Nanobody edits against a bacterial acylphosphatase

Target sequence: MEAEKENGQVRLTIHVAGRVQGVFFRESARRKAIELGLTGYARNELDGSVTLEVEGNVQQAKHFLDWCRKGPPLARVQQVIYRVAPSRQEFIGFVVQ

Starting nanobody, numbered sequentially rather than by an antibody scheme: DVQLVESGGGLVQAGGSLGLSCAASGTISDINIMGWYRQAPGKQREMVATSFSGGYTNYADSAKGRFTISRDNAKNTVYLQMNSLKPEDTAVYYCNYRGLGPDYKTEKYWGQGTQVTVSS

Structure prediction before any mutation:
Amino acid sequence: MEAEKENGQVRLTIHVAGRVQGVFFRESARRKAIELGLTGYARNELDGSVTLEVEGNVQQAKHFLDWCRKGPPLARVQQVIYRVAPSRQEFIGFVVQ
Amino acid sequence: DVQLVESGGGLVQAGGSLGLSCAASGTISDINIMGWYRQAPGKQREMVATSFSGGYTNYADSAKGRFTISRDNAKNTVYLQMNSLKPEDTAVYYCNYRGLGPDYKTEKYWGQGTQVTVSS
């Protein structure tokens, strides 16, 4: 039971490039993460990209990643790169940084 | 750990060209972002150009049309070709690496910096 939940719990580290700052991306990501039951954060980077990390169920994390490929209506996502790892349960909620 | 070795800086006349190189070594993720930043005296460090390992590139407005970032993934090396240089391009240029390793932390490394001086 607990081992199966641990095997199904992941952490995604995501970098999104394109026209993704100043388009409500981070707040939209927070809302989507809450909808999917994920914890983590979203942060603007100096190079105009957005970094996101989320933890939670692997299926919901995949849905979140798919959402990141499109973003909110005003965003123009050009590339998403990401890495999957086991969850460390480091986040309580989802924070916009 | 990742080490970054920058080269190619120097003194050049306005209107000239200069090529920068940054070789990354150590534990390199094939999923990374490498780029060039610069800092002039008394100013904040600013992005010049970045290259995502998947091919996306981005440029600061001040660099568009004059600078070209490229990379050789086999050598883990990123290049910045700077043309039509202006005195306001004078700065220390830093290579930056952000890797997405299996530890799921964004690990950031900076090079030592290379001075670019553009004389009028």

All structures and binding changes here are computational predictions, and none is confirmed by measurement.

Round 1 tries Y56R/L100Y, and the predicted outcome is a large loss of binding. In the parent sequence, the best design so far, CDR2 residue Y56 lies against target A17, G18, Q78 and Q79, with a backbone hydrogen bond to Q79. L100 in CDR3 rests on target H15, I81, Y82 and R83, with a backbone hydrogen bond to R83. The variant cannot be placed reliably, and either the new charge or the bulkier ring could be responsible.

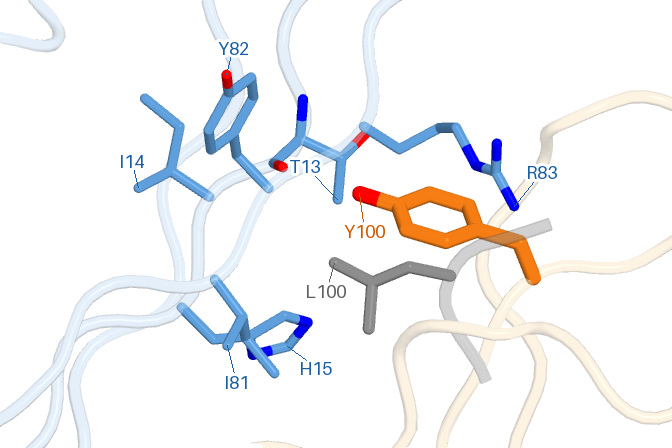
L100Y near target H15, I81 and R83, overlaid on the earlier pose, with the old side chain gray, the new one orange and target residues blue. These views use one predicted model apiece and draw its polar contacts as dashes; only those that persist from model to model count as bonds in the text.

Round 2 tries R98F in CDR3, which presumably leaves the binder on par with the parent sequence in binding the target. R98 forms a salt bridge with target D47, whereas F98 sits against target I34, G93 and F94 in a different pose. Because the binder has moved, this says little about how phenylalanine suits the original site. The edit is not kept.

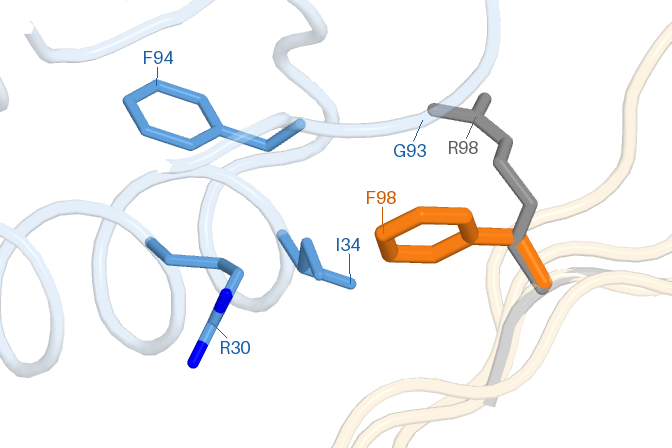
R98F near target I34, G93 and F94, with the old binder overlaid on the new pose.

In round 3, with Y56W/R98S engineered into the binder, the target is expected to find it a much looser partner. Tryptophan enlarges the ring beside target A17 and Q79, while serine removes the salt bridge to target D47. No dependable pose emerges, and the two effects cannot be separated.

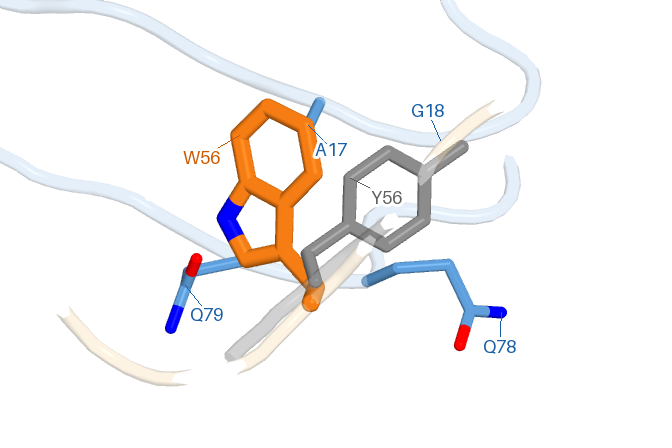
Y56W near target A17, G18, Q78 and Q79, overlaid on the earlier pose.

In round 4, Y104H in CDR3 is predicted to make the binder bind worse. Y104 leans on target A85, and the histidine variant has no trustworthy placement. A more polar ring may be a poorer neighbor for alanine's methyl group.

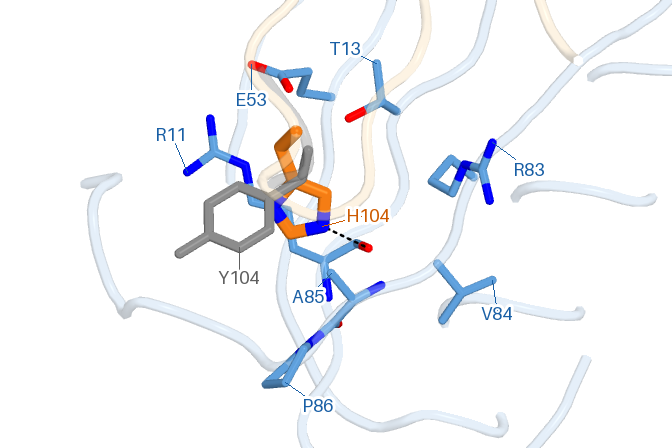
Y104H near target T13, R83 and A85.

In round 5, computed binding by the I31M variant resembles that of the parent sequence. In CDR1, I31 touches target I81 and R83, while methionine touches I81 and Y82. Both side chains cover I81 with a nonpolar surface, which may explain the tie. I31 stays.

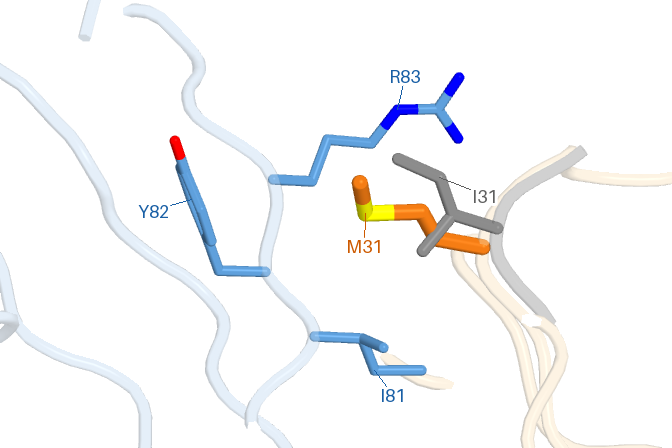
I31M near target I81, Y82 and R83.

Round 6, F52H/Y56L, is flagged for a large predicted affinity loss. F52 in CDR2 covers target H15, A17, S49 and I81. Histidine makes that ring smaller and more polar, and leucine removes the neighboring ring at binder position 56. Both could weaken packing on the target's strands, but the pose is too uncertain to tell.

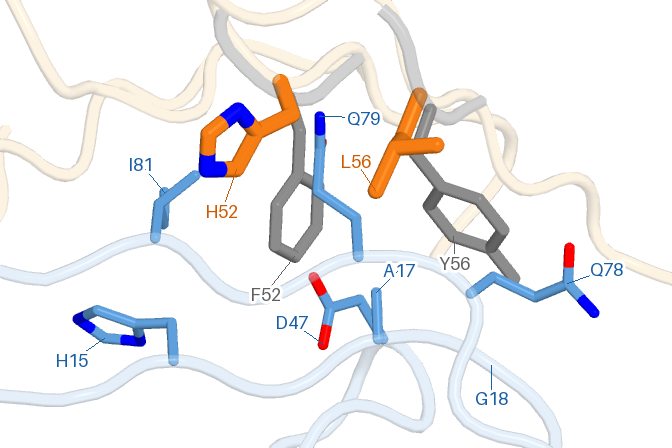
F52H/Y56L near target H15, A17, Q79 and I81, overlaid on the earlier pose.

Round 7 tests Y56W alone, and the modelled outcome is a large loss of binding, with no reliable pose. This edit is therefore enough for a loss like that of round 3. Tryptophan is aromatic too, so the target surface at A17, G18, Q78 and Q79 seems to need something more specific, perhaps tyrosine's shape or hydroxyl.

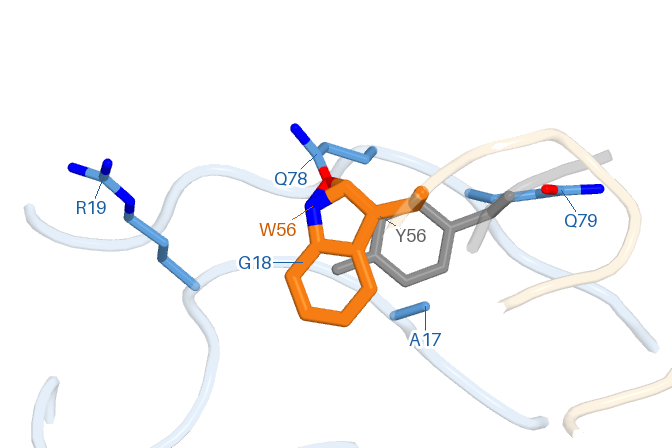
Y56W near target A17, G18, Q78 and Q79.

Round 8 tries Y104T, which presumably makes the binder far superior to the parent sequence in binding the target. Where tyrosine rests on target A85, threonine packs against target T13 and R83 and makes a backbone hydrogen bond to T13. A short side chain probably lets CDR3 settle closer to the strands than either tyrosine or histidine allows. Y104T joins the parent sequence.

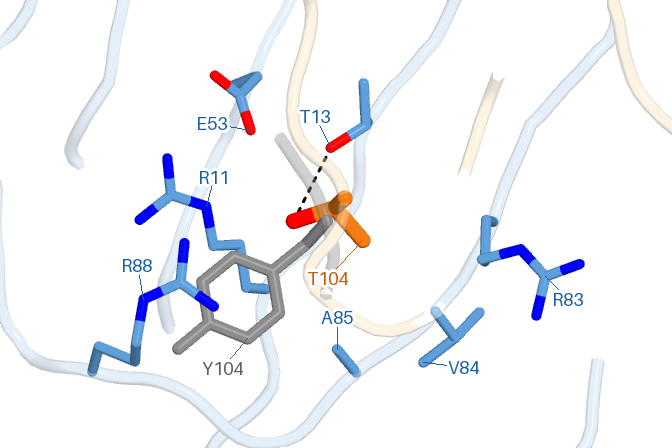
Y104T near target T13, R83 and A85.

In round 9, F52Y/T106I is expected to give the target a much looser partner. Y52 keeps contact with target A17 and I81 and hydrogen bonds to D47 and S49, but loses phenylalanine's packing on H15. In CDR3, T106 only grazes target T13, Y41 and E53, whereas isoleucine packs on T13. Elsewhere, binder I31 gains contact with target R83 and binder T104 hydrogen bonds to target R88, while binder Y56 leaves target G18. These contacts do not readily explain so large a drop.

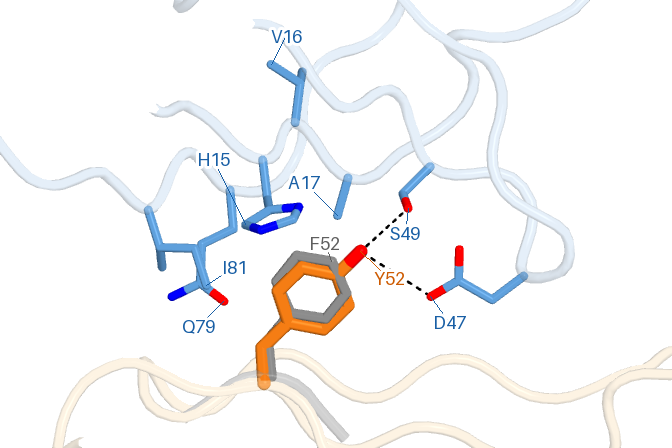
F52Y near target H15, D47, S49 and I81.

In round 10, Y56I/R98Y/G101Q is predicted to make the binder bind far worse, and no clear pose is found. The variant gives up the Y56 ring and the R98 salt bridges, which now reach target E45 as well as D47. It also adds a side chain at CDR3 residue G101, whose backbone hydrogen bonds to target R83. Any of these could contribute.

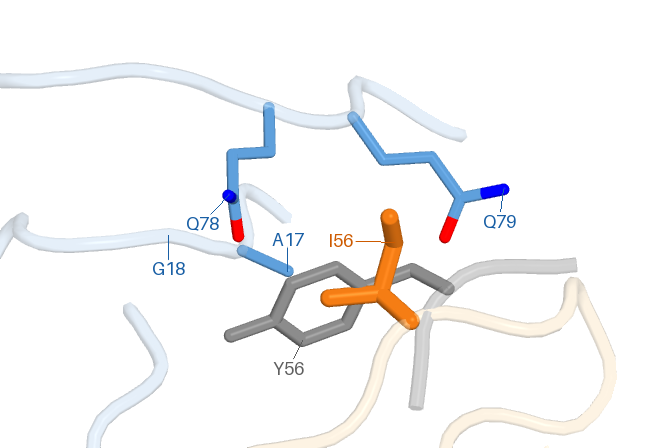
Y56I near target A17, G18, Q78 and Q79.

In round 11, computed binding by the F52Y/R98F/T106I variant surpasses that of the parent sequence. Y52 now hydrogen bonds to target H15 and packs on H15, Q79 and I81, and I106 again rests on target T13. F98 gives up the salt bridges and only brushes target H15, E45 and T51. Binder Y56 gains a hydrogen bond to target Q78, and binder I31 and T104 gain packing on target R83 and R11, respectively. Binder T50, G54 and Y56 lose their respective contacts with target D47, Q79 and G18.

Only R98F separates this variant from that of round 9, so it makes the difference in this background, despite being neutral in round 2. One possibility is that releasing target D47 from the arginine lets Y52 settle against target H15. All three edits are carried forward.

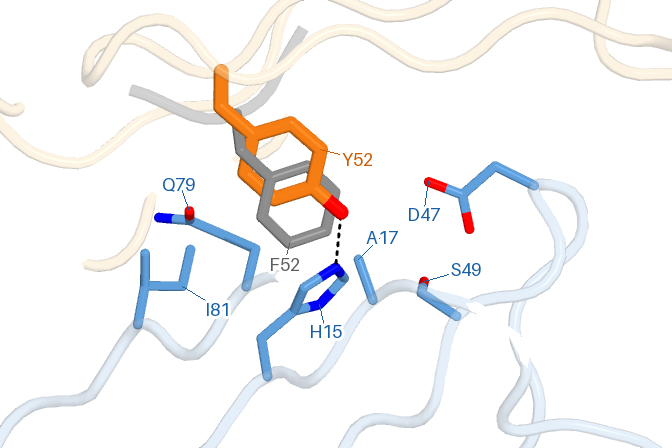
F52Y near target H15, Q79 and I81.

Round 12, S29E in CDR1, is flagged as a probable no-op for predicted affinity. Glutamate could in principle pair with target R83, but like serine it hardly reaches that residue. The parent sequence keeps S29.

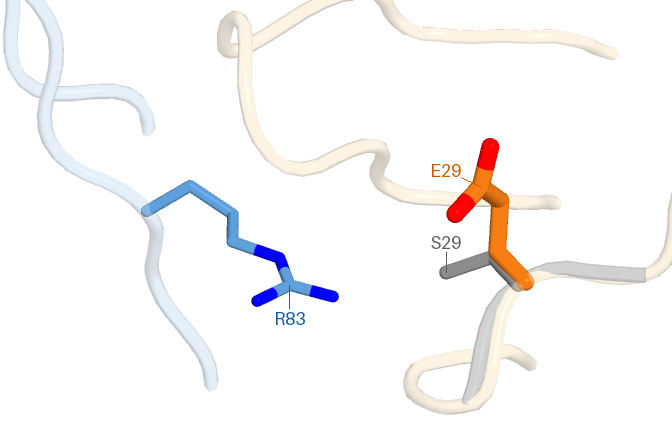
S29E near target R83.

Round 13 tries I31L/Y52P/Y56W, and the predicted outcome is a large loss of binding, without a credible pose. Leucine reshapes the contact with target I81 and R83, while proline removes the ring and hydroxyl that engage target H15. Y56W is already unfavorable alone in round 7, so little can be concluded about the other edits.

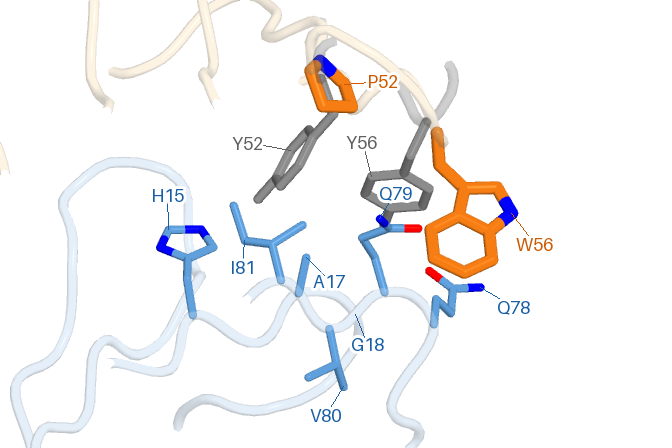
Y56W and Y52P near target H15, A17, Q78 and Q79, overlaid on the earlier pose.

Round 14 tries Y52R, which presumably makes the binder far inferior to the parent sequence in binding the target. Tyrosine lays a flat ring over target H15, Q79 and I81 and hydrogen bonds to H15. The arginine variant has no settled pose. A flexible, charged side chain probably fits this partly nonpolar patch poorly, even though it can donate hydrogen bonds.

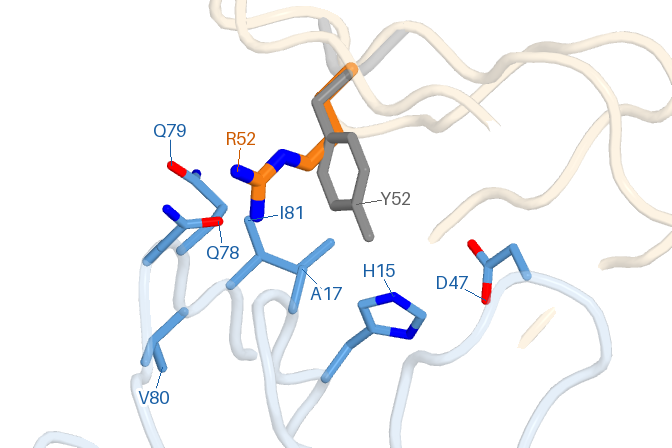
Y52R near target H15, Q79 and I81, overlaid on the earlier pose.

In round 15, with Y52D/G101Y/T104Y in the binder, the target is expected to find it a far looser partner. Aspartate replaces the ring on target H15 with a charge, and G101Y adds bulk beside target R83. T104Y removes a threonine that by now hydrogen bonds to target R11 and R88 and nestles against R11, T13, R83, V84 and A85. With no reliable pose, the loss cannot be assigned to one edit.

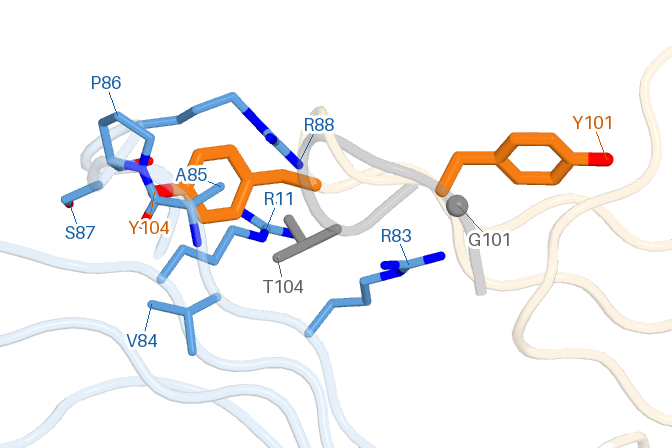
T104Y and G101Y near target R11, R83, A85 and R88, overlaid on the earlier pose.

In round 16, I31L/Y52F/T104Y is predicted to make the binder bind far worse, and its placement is uncertain. I31L keeps a nonpolar residue beside target I81, and Y52F removes the hydroxyl near target H15. T104Y reverses the large gain of round 8, making it a natural suspect, although it is not isolated here.

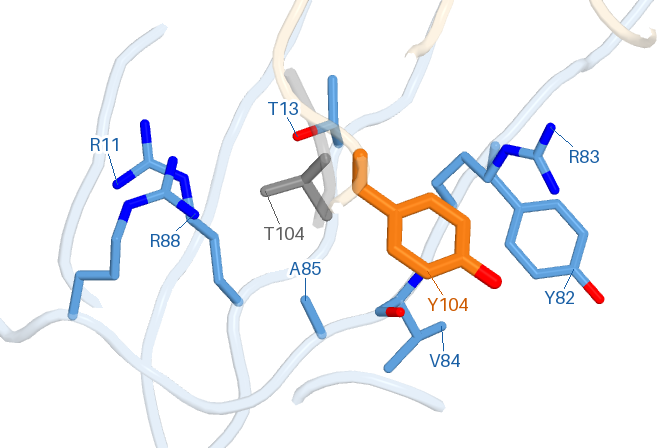
T104Y near target R11, T13, R83 and A85, overlaid on the earlier pose.

In round 17, modelled binding by the L100I/K108R variant surpasses that of the parent sequence. I100 keeps leucine's packing on target T13, I81 and R83 and its backbone hydrogen bond to R83, but no longer touches Y82. R108 in CDR3, like lysine, forms a salt bridge with target E45 while lying near the positive charge of target R43. Binder T104 loses its packing on target R11. The contacts do not explain the gain, although isoleucine's branching may favor an extended backbone alongside the target strand. Both edits are carried forward, and neither can be credited alone.

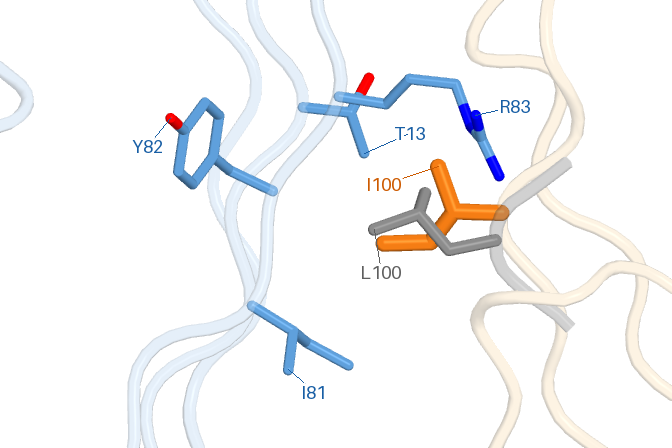
L100I near target T13, I81, Y82 and R83.

Round 18, Y52W/Y56I, is flagged for a large predicted affinity loss. Both CDR2 tyrosines go, one for a larger ring and the other for a branched aliphatic side chain. No convincing pose remains, plausibly because their packing and their hydrogen bonds to target H15 and Q78 are disturbed together.

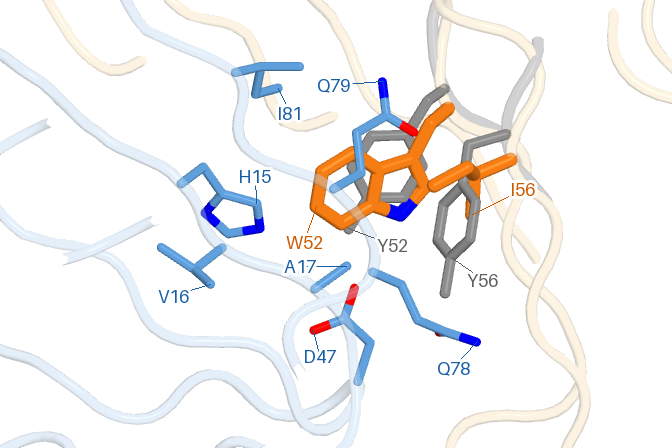
Y52W/Y56I near target H15, A17, Q78 and Q79.

Round 19 tries P102W in CDR3, and the computed outcome is no real change in binding. Proline skims target R83, V84 and A85, while tryptophan packs on R83. The position seems to have room for bulk without benefiting from it, and P102 stays.

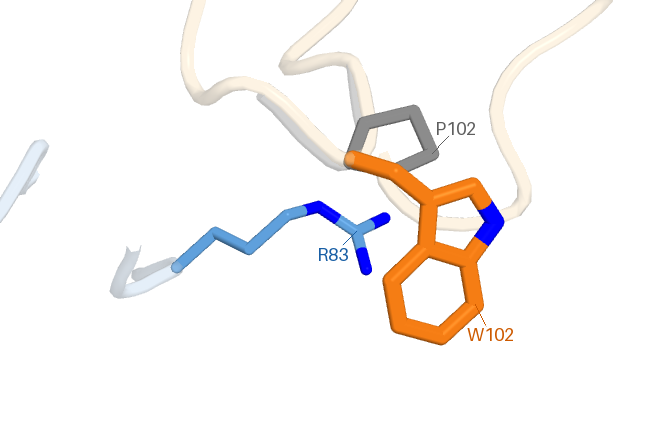
P102W near target R83.

The best design overall comes from round 17. It carries F52Y/R98F/L100I/Y104T/T106I/K108R and is predicted to bind far better than the start, with a confidently modelled interface.

Final sequence: DVQLVESGGGLVQAGGSLGLSCAASGTISDINIMGWYRQAPGKQREMVATSYSGGYTNYADSAKGRFTISRDNAKNTVYLQMNSLKPEDTAVYYCNYFGIGPDTKIERYWGQGTQVTVSS

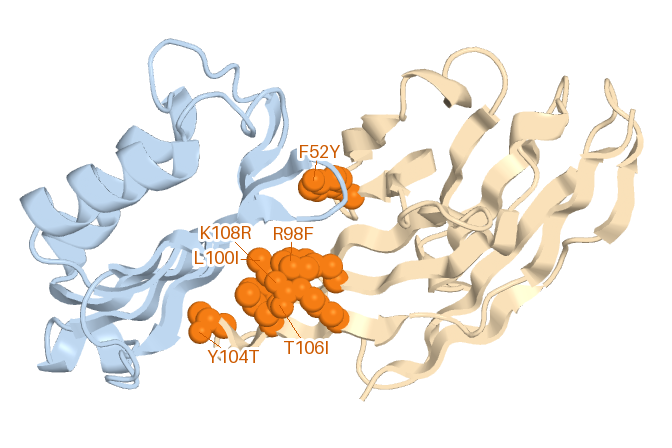
The final complex, with the target pale blue, the binder pale orange and side chains that differ from the start as orange spheres.

The predictions favor a binder that covers the target's strands around T13, H15, I81 and R83 with closely fitting, uncharged side chains. In CDR2, they favor tyrosine at 56, against target A17, Q78 and Q79, and a six-membered aromatic ring at 52, against target H15 and I81. Tyrosine at 52 is favored only in combination with F98, which ends up on target H15, and I106, which rests on target T13 and E53.

In CDR3, the clearest preference is for the small threonine at 104, close to target T13, R83 to A85 and R88. An aliphatic residue at 100 and glycine at 101 accompany backbone hydrogen bonds to target R83, and a positive residue at 108 pairs with target E45. In CDR1, nonpolar residues at 31 and 33 cover target I81, and D30 forms a salt bridge with target R83. Framework residues Y37, M47 and W110 rest on the target's L46–D47 loop. Of these CDR1 and framework positions, only 31 is varied.

The predictions argue against arginine at 52, rings at 104 and replacing Y56, although only tryptophan is tested alone there. S29E, I31M and P102W bring no predicted benefit. Added hydrogen bonds are no guarantee of a gain, and edits at 52, 98 and 106 are best judged together.